User: The target is a ChrR-like cupin domain-containing protein from Bacillales. Where does this nanobody sit on it?

Target: METENKHKLIKWEEMNWEPGIYENTEMSYLYEDEQGRLCFLVKLHPGSFIPMHDHPRREFAYLIKGDLILNENEVMKEGDFLTAGLAESHDVRTENGALLYVFIDYHVIRQRIVEIETTS

Starting nanobody: QGQLVESGGGLVQPGGSLRLSCADAGDNFRFSIAAWYRQAPGKERELVARIGPRDITDYADFVKGRFTISRDNAKSTLYLQMNSLKPEDTAMYYCARTPPGRYGGDFDYWGQGTRVTVSA

Predicted starting complex, target first:
């Protein structure tokens, strides 16, 4: 008797690419669930720039292809791993393009009503 | 800019339905976590439902099965379909979202709310 297996395999050639937030970037969704776990790929075409930002939830990134320059002079090369969290900021550049895998666990947002009402 | 405006509230009998809408004037709505919250008189504001950047949803236990959150990213509009309404659903309903791409952070953008009253 064949059991139903709900694992998901997403073949490279069947991935859906859409424009990212930043010019010359693309994003491909891989996974999201109700607990707020999110996985995606980012394709940075040559000359891409992602401005300085921090990471409200810890991000885990793996560089699949190419290279990135962080904060002007820190080089992330193919095969390198990067993690960044709150107030851990960088900008990102690539001269030759890059392909990046990203995982974030963004959780259900829990906020006290007072904190929500005072945030602008 | 990034102003959220709710609509669709009103007076309805128990068992009835309403559809709430929330229009976002900002760009890049699809990259936000978006949510509906509610606040009954004398109570704290509570999460009703949220929707992630790839439209995976989660619901508070008290509304699961009766309400459906959805969005139309082309129109930058968030929806809450409310069915089988009960008197305890009476509250001011608010939409909220994160800044685009800032997953897991505070909801920085809130609407002014739309009132839902469920009574015989």
């Amino acid at each position: 008797m064949e059991t139903e297996n709900k694992h998901k395999l997403i073949k490279w050639e069947e991935m859906n690419w859409e424009p990212g937030i930043y010019e010359n970037t693309e994003m491909s969704y891989l996974y999201e669930d109700e607990q707020g776990r999110l996985c995606f790929l980012v394709k940075l075409h040559p000359g891409s720039f992602i401005p300085m930002h921090d990471h409200p939830r810890r991000e885990f990134a793996y560089l699949i292809k190419g290279d990135l320059i962080l904060n002007e002079n820190e080089v992330m090369k193919e095969g390198d791993f990067l993690t960044a969290g709150l107030a851990e900021s960088h900008d990102v550049r690539t001269e030759n393009g890059a392909l990046l895998y990203v995982f974030i666990d963004y959780h259900v947002i829990r906020q006290r009503i007072v904190e929500i009402e005072t945030t602008s | 800019q990034g102003q959220l405006v709710e609509s669709g509230g009103g007076l309805v009998q128990p068992g009835g339905s309403l559809r709430l809408s929330c229009a976002d004037a900002g760009d890049n709505f699809r990259f936000s976590i978006a949510a509906w919250y509610r606040q009954a008189p004398g109570k704290e504001r509570e999460l009703v439902a949220r929707i992630g950047p790839r439209d995976i949803t989660d619901y508070a236990d008290f509304v699961k099965g009766r309400f459906t959150i959805s969005r139309d990213n082309a129109k930058s509009t968030l929806y809450l379909q409310m069915n089988s309404l009960k008197p305890e659903d009476t509250a001011m309903y608010y939409c909220a979202r994160t800044p685009p791409g800032r997953y897991g952070g505070d909801f920085d953008y809130w609407g002014q709310g739309t009132r839902v009253t469920v009574s015989a």

Expert: The site spans target strand residues such as Y29, E32, L38 and F40, loops around I21, P56 and Y106, and a helix near the C-terminus. All structures and outcomes here are a model's predictions, unverified by measurement. Numbering is sequential along each chain, with no antibody scheme.

User: What does I to W at nanobody position 33 do?

Expert: This CDR1 isoleucine rests against target Y106. Predicted binding is reduced, and the variant has no reliable placement. The indole is probably too bulky here.

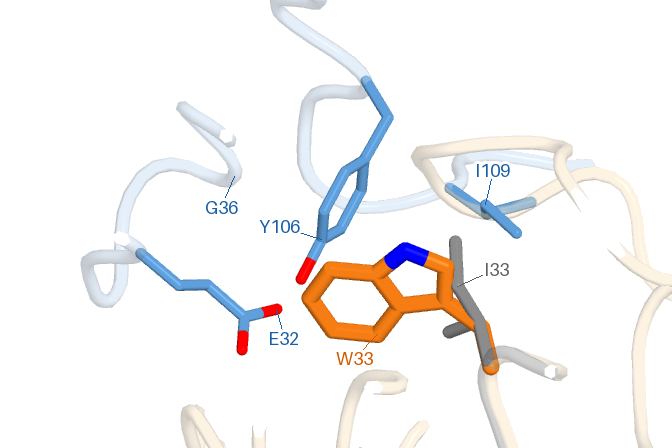
I to W at 33, overlaid on the earlier pose, with the old side chain gray, the new orange, and target E32, G36, Y106 and I109 blue. Here and below, any dashes link polar atoms that lie close in one sampled model; the discussion ignores those that don't recur across predictions.

User: And G to L at position 52?

Expert: In CDR2, G52 just grazes target E32 and Y106. Leucine is predicted to weaken binding. No dependable pose emerges, perhaps because there is little room for a side chain.

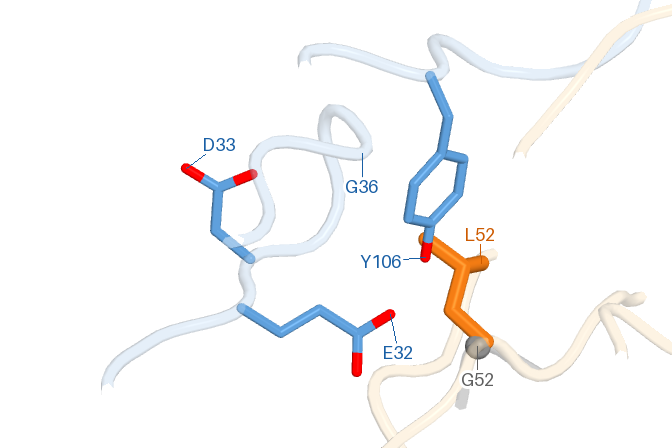
G to L at 52, overlaid on the earlier pose near target E32, D33 and Y106.

User: What about F to E at position 31?

Expert: The CDR1 ring lies on target G20, I21 and M27. Predicted binding is reduced, with the docking uncertain. A carboxylate likely suits this nonpolar patch poorly.

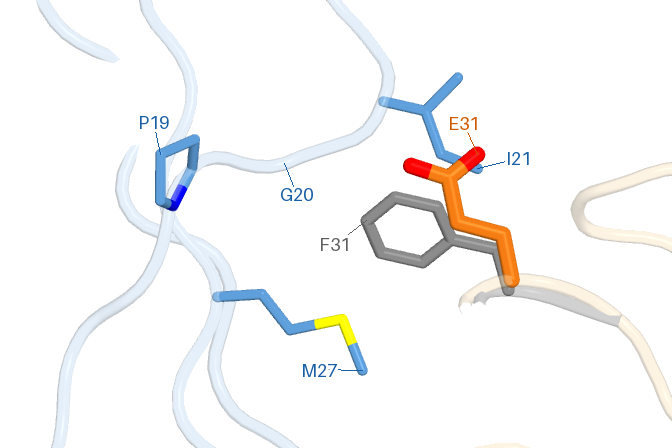
F to E at 31, overlaid on the earlier pose near target G20, I21 and M27.

User: Suppose I to V at position 56 comes with R to Y at position 102?

Expert: I56, in CDR2, lies along target E32, D33 and E34, while R102, in CDR3, forms a salt bridge with target D54 and touches P56. Predicted binding is improved, making this variant the running best. Valine keeps the same neighbours, and tyrosine meets target H53 and hydrogen-bonds to the D54 backbone. Binder D106 gains a salt bridge to target R57, though binder R30 loses its hydrogen bond to target P19. CDR3 may be better seated, but neither mutation can be credited alone.

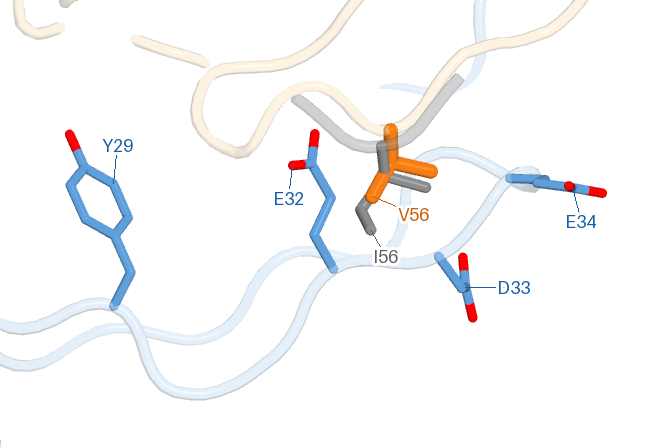
I to V at 56, beside target E32, D33 and E34.

User: Building on that, I to V at position 33?

Expert: I33 still leans on target Y106. The mutation is predicted to weaken binding. Valine retains that contact, but binder D106 leaves target P56. Since tryptophan also does worse, isoleucine's size seems a close fit.

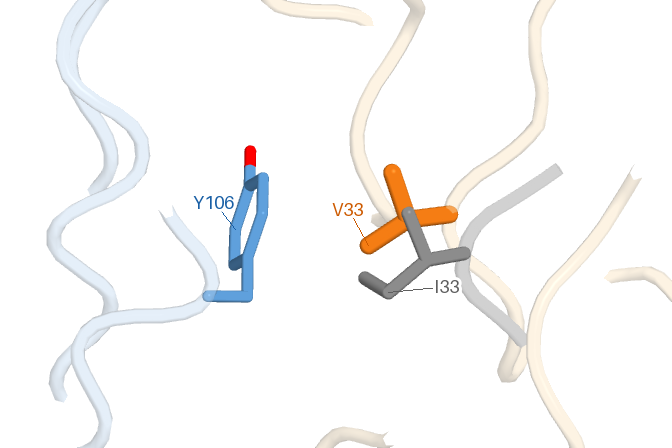
I to V at 33, against target Y106.

User: How does V to N at position 56 fare?

Expert: V56 covers target E32 through E34. Predicted binding is greatly reduced, and no convincing pose remains. Although that stretch is acidic, its backbone and side-chain carbons may prefer a nonpolar partner.

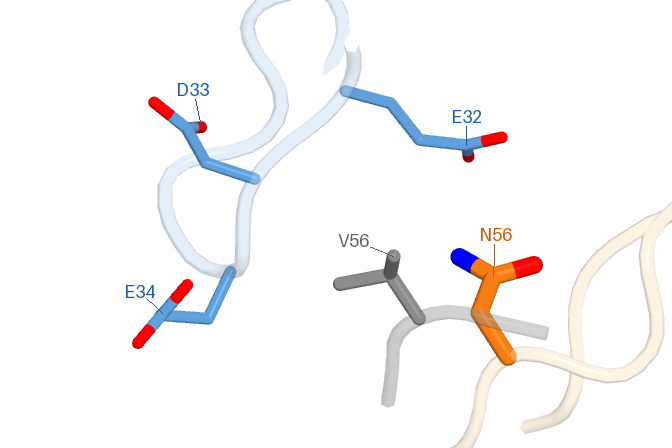
V to N at 56, with target E32, D33 and E34.

User: And G to N at position 105?

Expert: G105 only brushes target P56 and R57. Asparagine is predicted to weaken binding sharply, leaving the placement uncertain. Such light contacts do not explain this; CDR3 may need glycine's backbone freedom.

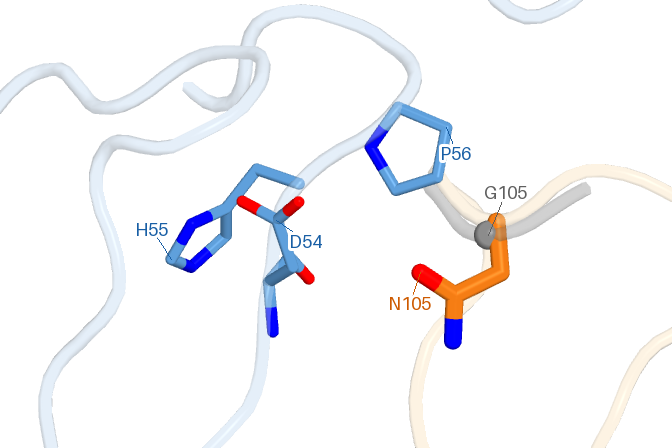
G to N at 105, near target D54, H55 and P56.

User: What happens with Y to L at position 102?

Expert: Y102 touches target H53 and hydrogen-bonds to the D54 backbone. Predicted binding is reduced. The nanobody shifts, leucine settles on target M27, Y29 and F40, and binder P53 and Y103 lose contacts. The new hydrophobic packing apparently fails to repay those losses.

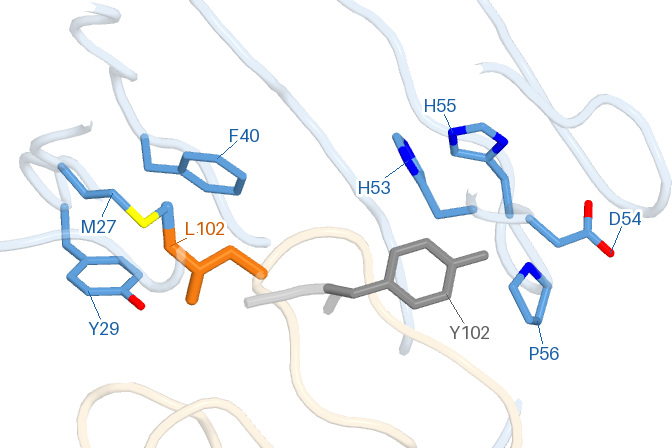
Y to L at 102, among target M27, Y29, F40, H53 and D54.

User: How about G to Y at position 101?

Expert: G101, in CDR3, skims target I21 and Y22. With tyrosine, predicted binding is reduced, even though the ring reaches target G20, I21, Y22 and M27. The contacts leave this unexplained; loop strain is one possibility.

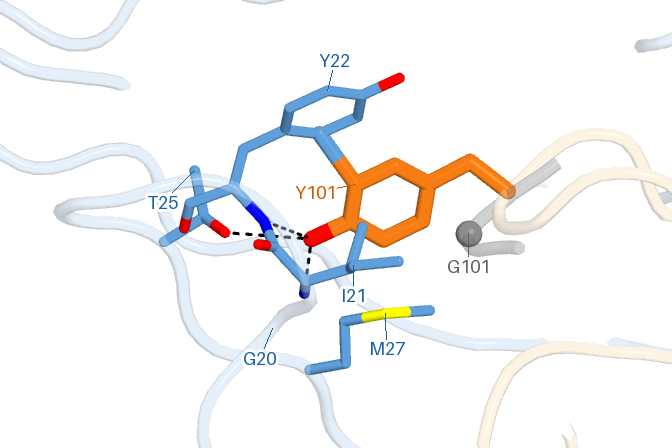
G to Y at 101, beside target G20, I21, Y22 and M27.

User: And V to Y at position 56?

Expert: Valine sits against target E32, D33 and E34. Predicted binding is strongly reduced, without a trustworthy pose. Taken with asparagine, this suggests the position needs something both compact and nonpolar.

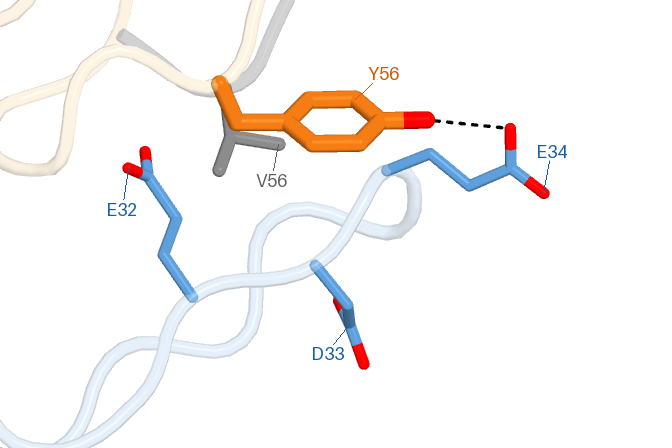
V to Y at 56, facing target E32, D33 and E34.

User: What does Y to S at position 102 do?

Expert: The tyrosine engages target H53 and the D54 backbone. Serine is predicted to weaken binding. It only grazes target P56, although binder R30 and F31 regain contacts with target P19 and M27. Serine is probably too short to fill the ring's place.

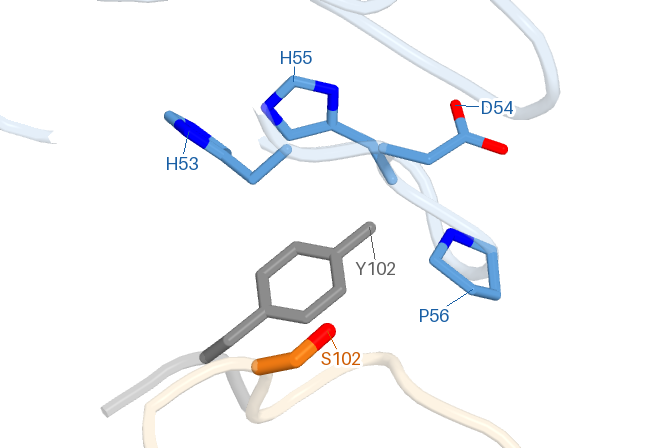
Y to S at 102, near target H53, D54 and P56.

User: What of P to S at position 53 with T to N at position 57?

Expert: In CDR2, P53 nestles among target Y29, E32, L38 and Y106, while T57 hardly reaches target E34. The pair is predicted to weaken binding greatly, and the docking becomes unreliable. Losing proline's nonpolar ring could matter, but the effects cannot be separated.

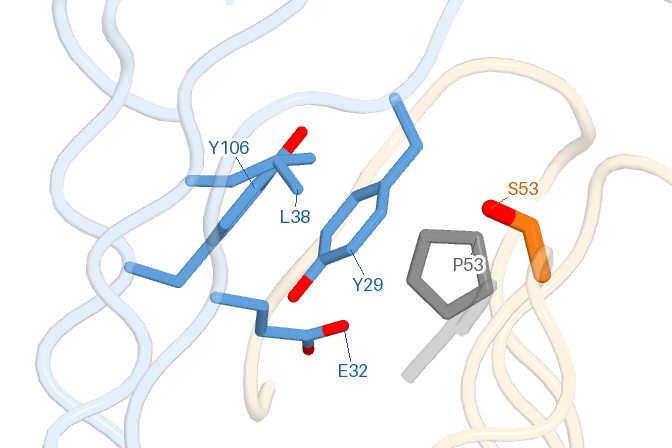
P to S at 53, among target Y29, E32, L38 and Y106.

User: And Y to R at position 103?

Expert: This CDR3 tyrosine lies against target M27, Y29, L38 and F40, and hydrogen-bonds to Y29. Predicted binding is sharply reduced, with no credible placement. Burying a charge in this hydrophobic pocket is likely costly.

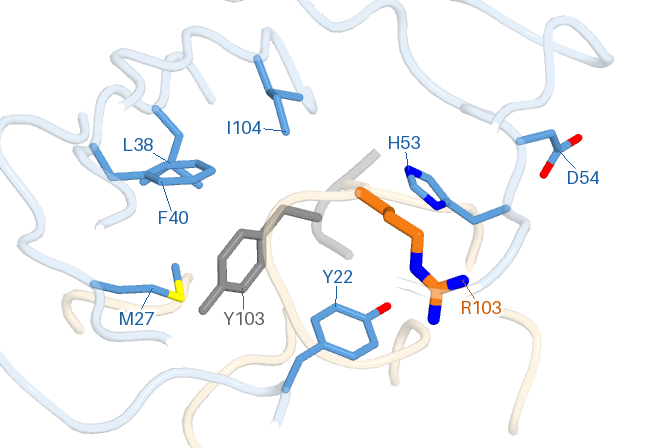
Y to R at 103, near target M27, L38, F40 and I104.

User: What about Y to F at position 103?

Expert: Tyrosine offers that pocket both a ring and a hydroxyl. Phenylalanine is predicted to weaken binding. It keeps the packing and adds target I104, but the hydrogen bond to Y29 disappears, and binder D106 and F107 lose contacts. The hydroxyl appears to contribute.

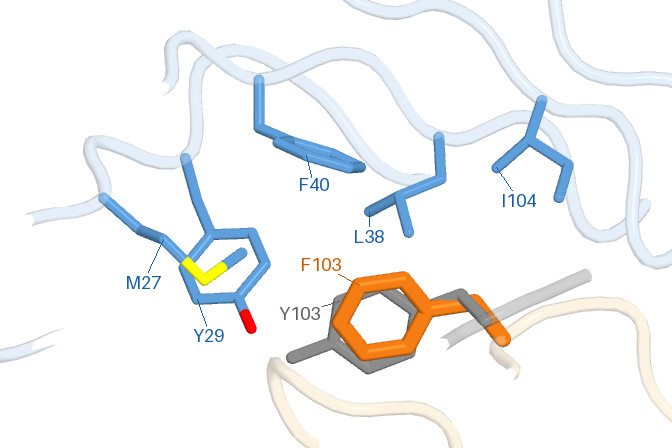
Y to F at 103, with target Y29, L38, F40 and I104.

User: How does R to I at position 54 fare?

Expert: R54, in CDR2, forms a salt bridge with target E18, rests on Y29 and hydrogen-bonds to E32 through its own backbone. Predicted binding is improved, and this becomes the running best. Isoleucine gives up the salt bridge but keeps the backbone bond and presses on both Y29 and E32. Binder V56 gains a backbone hydrogen bond to target E32, and binder N28 reaches target I21. Closer packing seems worth more than the charge pair.

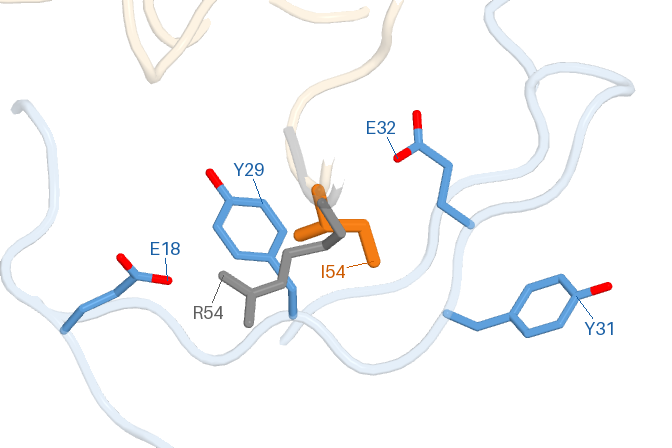
R to I at 54, beside target E18, Y29, Y31 and E32.

User: Suppose G to F at position 104 comes with D to T at position 106?

Expert: Both CDR3 residues hold target R57, G104 by a hydrogen bond between backbones and D106 by a salt bridge. Predicted binding is reduced. Phenylalanine reaches target L38 and I104, threonine merely brushes P56, and binder Y103 loses target Y29 and L38. The new ring may crowd Y103, or the lost R57 links may matter; neither mutation is isolated.

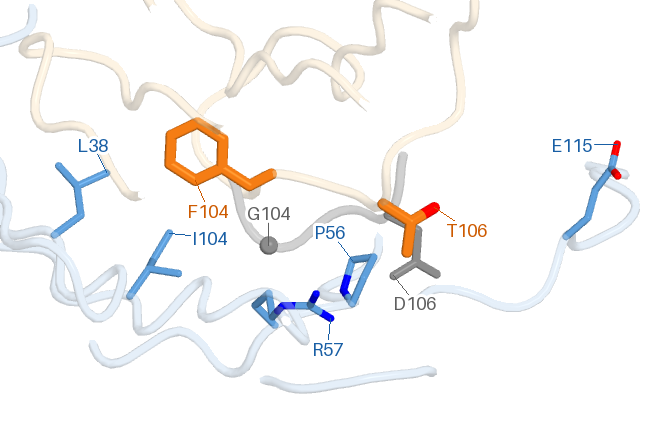
G to F at 104 and D to T at 106, near target L38, P56, R57 and I104.

User: And P to I at position 53?

Expert: Proline contacts target Y29, E32, L38 and Y106. Isoleucine is predicted to strengthen binding and joins the running best. The pose moves, with I53 against Y29 and L38 and its backbone hydrogen-bonded to E32. Binder Y102 gains a hydrogen bond to target D54, while binder V56 and G104 lose backbone bonds. Unlike proline, isoleucine has a backbone NH to donate, which may help while keeping the position nonpolar.

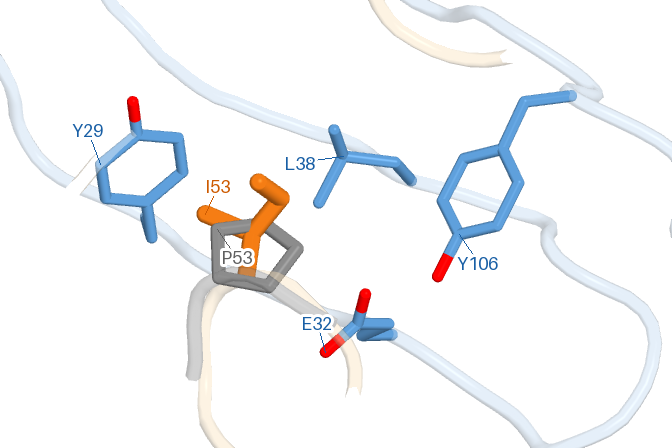
P to I at 53, among target Y29, E32, L38 and Y106.

User: What happens with G to W at position 105?

Expert: G105 now just skims target P56. Predicted binding is reduced. Tryptophan finds target V108, I109 and I113, but binder Y102 loses its hold on target D54. As with asparagine, a side chain here may distort CDR3.

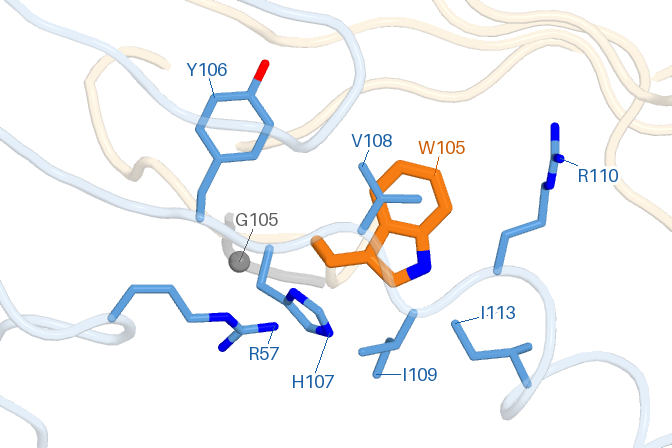
G to W at 105, with the earlier binder overlaid on the new pose, near target V108, I109 and I113.

User: How about I to G at position 33 with I to L at position 53?

Expert: I33 meets target Y106, and I53 meets Y29 and L38 while its backbone bonds to E32. Together the mutations are predicted to weaken binding greatly. The nanobody shifts, glycine makes no lasting contact, and leucine keeps only the backbone bond. Lost hydrophobic packing is the likely cause, though each mutation's share is unknown.

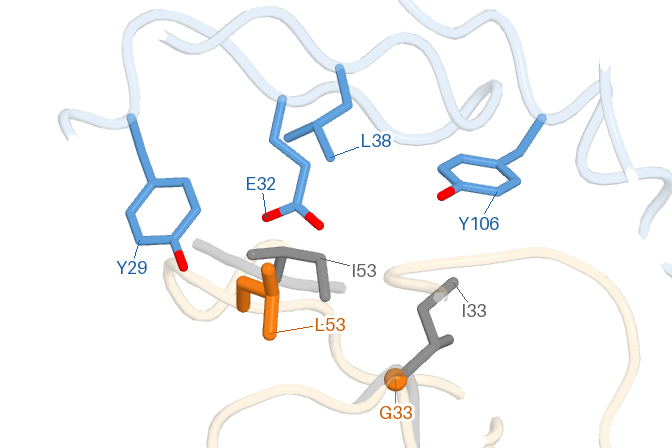
I to L at 53 and I to G at 33, near target Y29, E32, L38 and Y106.

User: Which design is best overall, and what does this target want?

Expert: The best carries I53, I54, V56 and Y102. Its predicted binding is greatly improved over the start, with moderate confidence in the modelled interface.

Final nanobody: QGQLVESGGGLVQPGGSLRLSCADAGDNFRFSIAAWYRQAPGKERELVARIGIIDVTDYADFVKGRFTISRDNAKSTLYLQMNSLKPEDTAMYYCARTPPGYYGGDFDYWGQGTRVTVSA

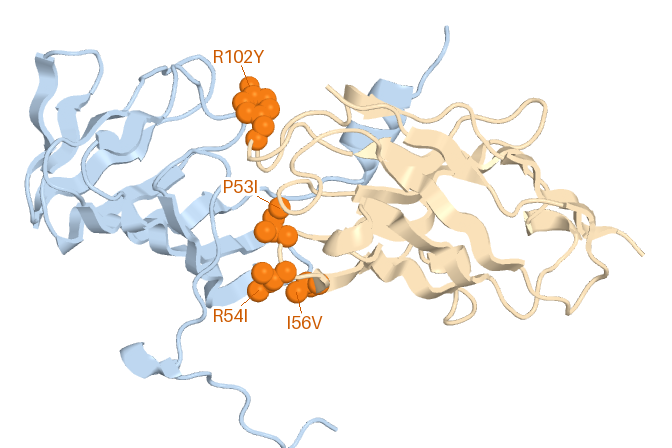
The final complex, with the target pale blue, the binder pale orange and the mutated side chains as orange spheres.

The predictions favor branched nonpolar side chains in CDR2: isoleucine at binder positions 53 and 54 against target Y29, with backbone hydrogen bonds to E32, and a compact valine at 56. In CDR1 they favor F31 on the target's G20 and I21, and I33 on its Y106. In CDR3 they favor tyrosines that both pack and hydrogen-bond, Y102 at target D54 and Y103 in the pocket around target L38 and F40.

They disfavor charge at binder positions 31 and 103, a polar or bulky residue at 56, resizing 33, and replacing the glycines at 52, 101 and 105, even where a larger side chain adds contacts.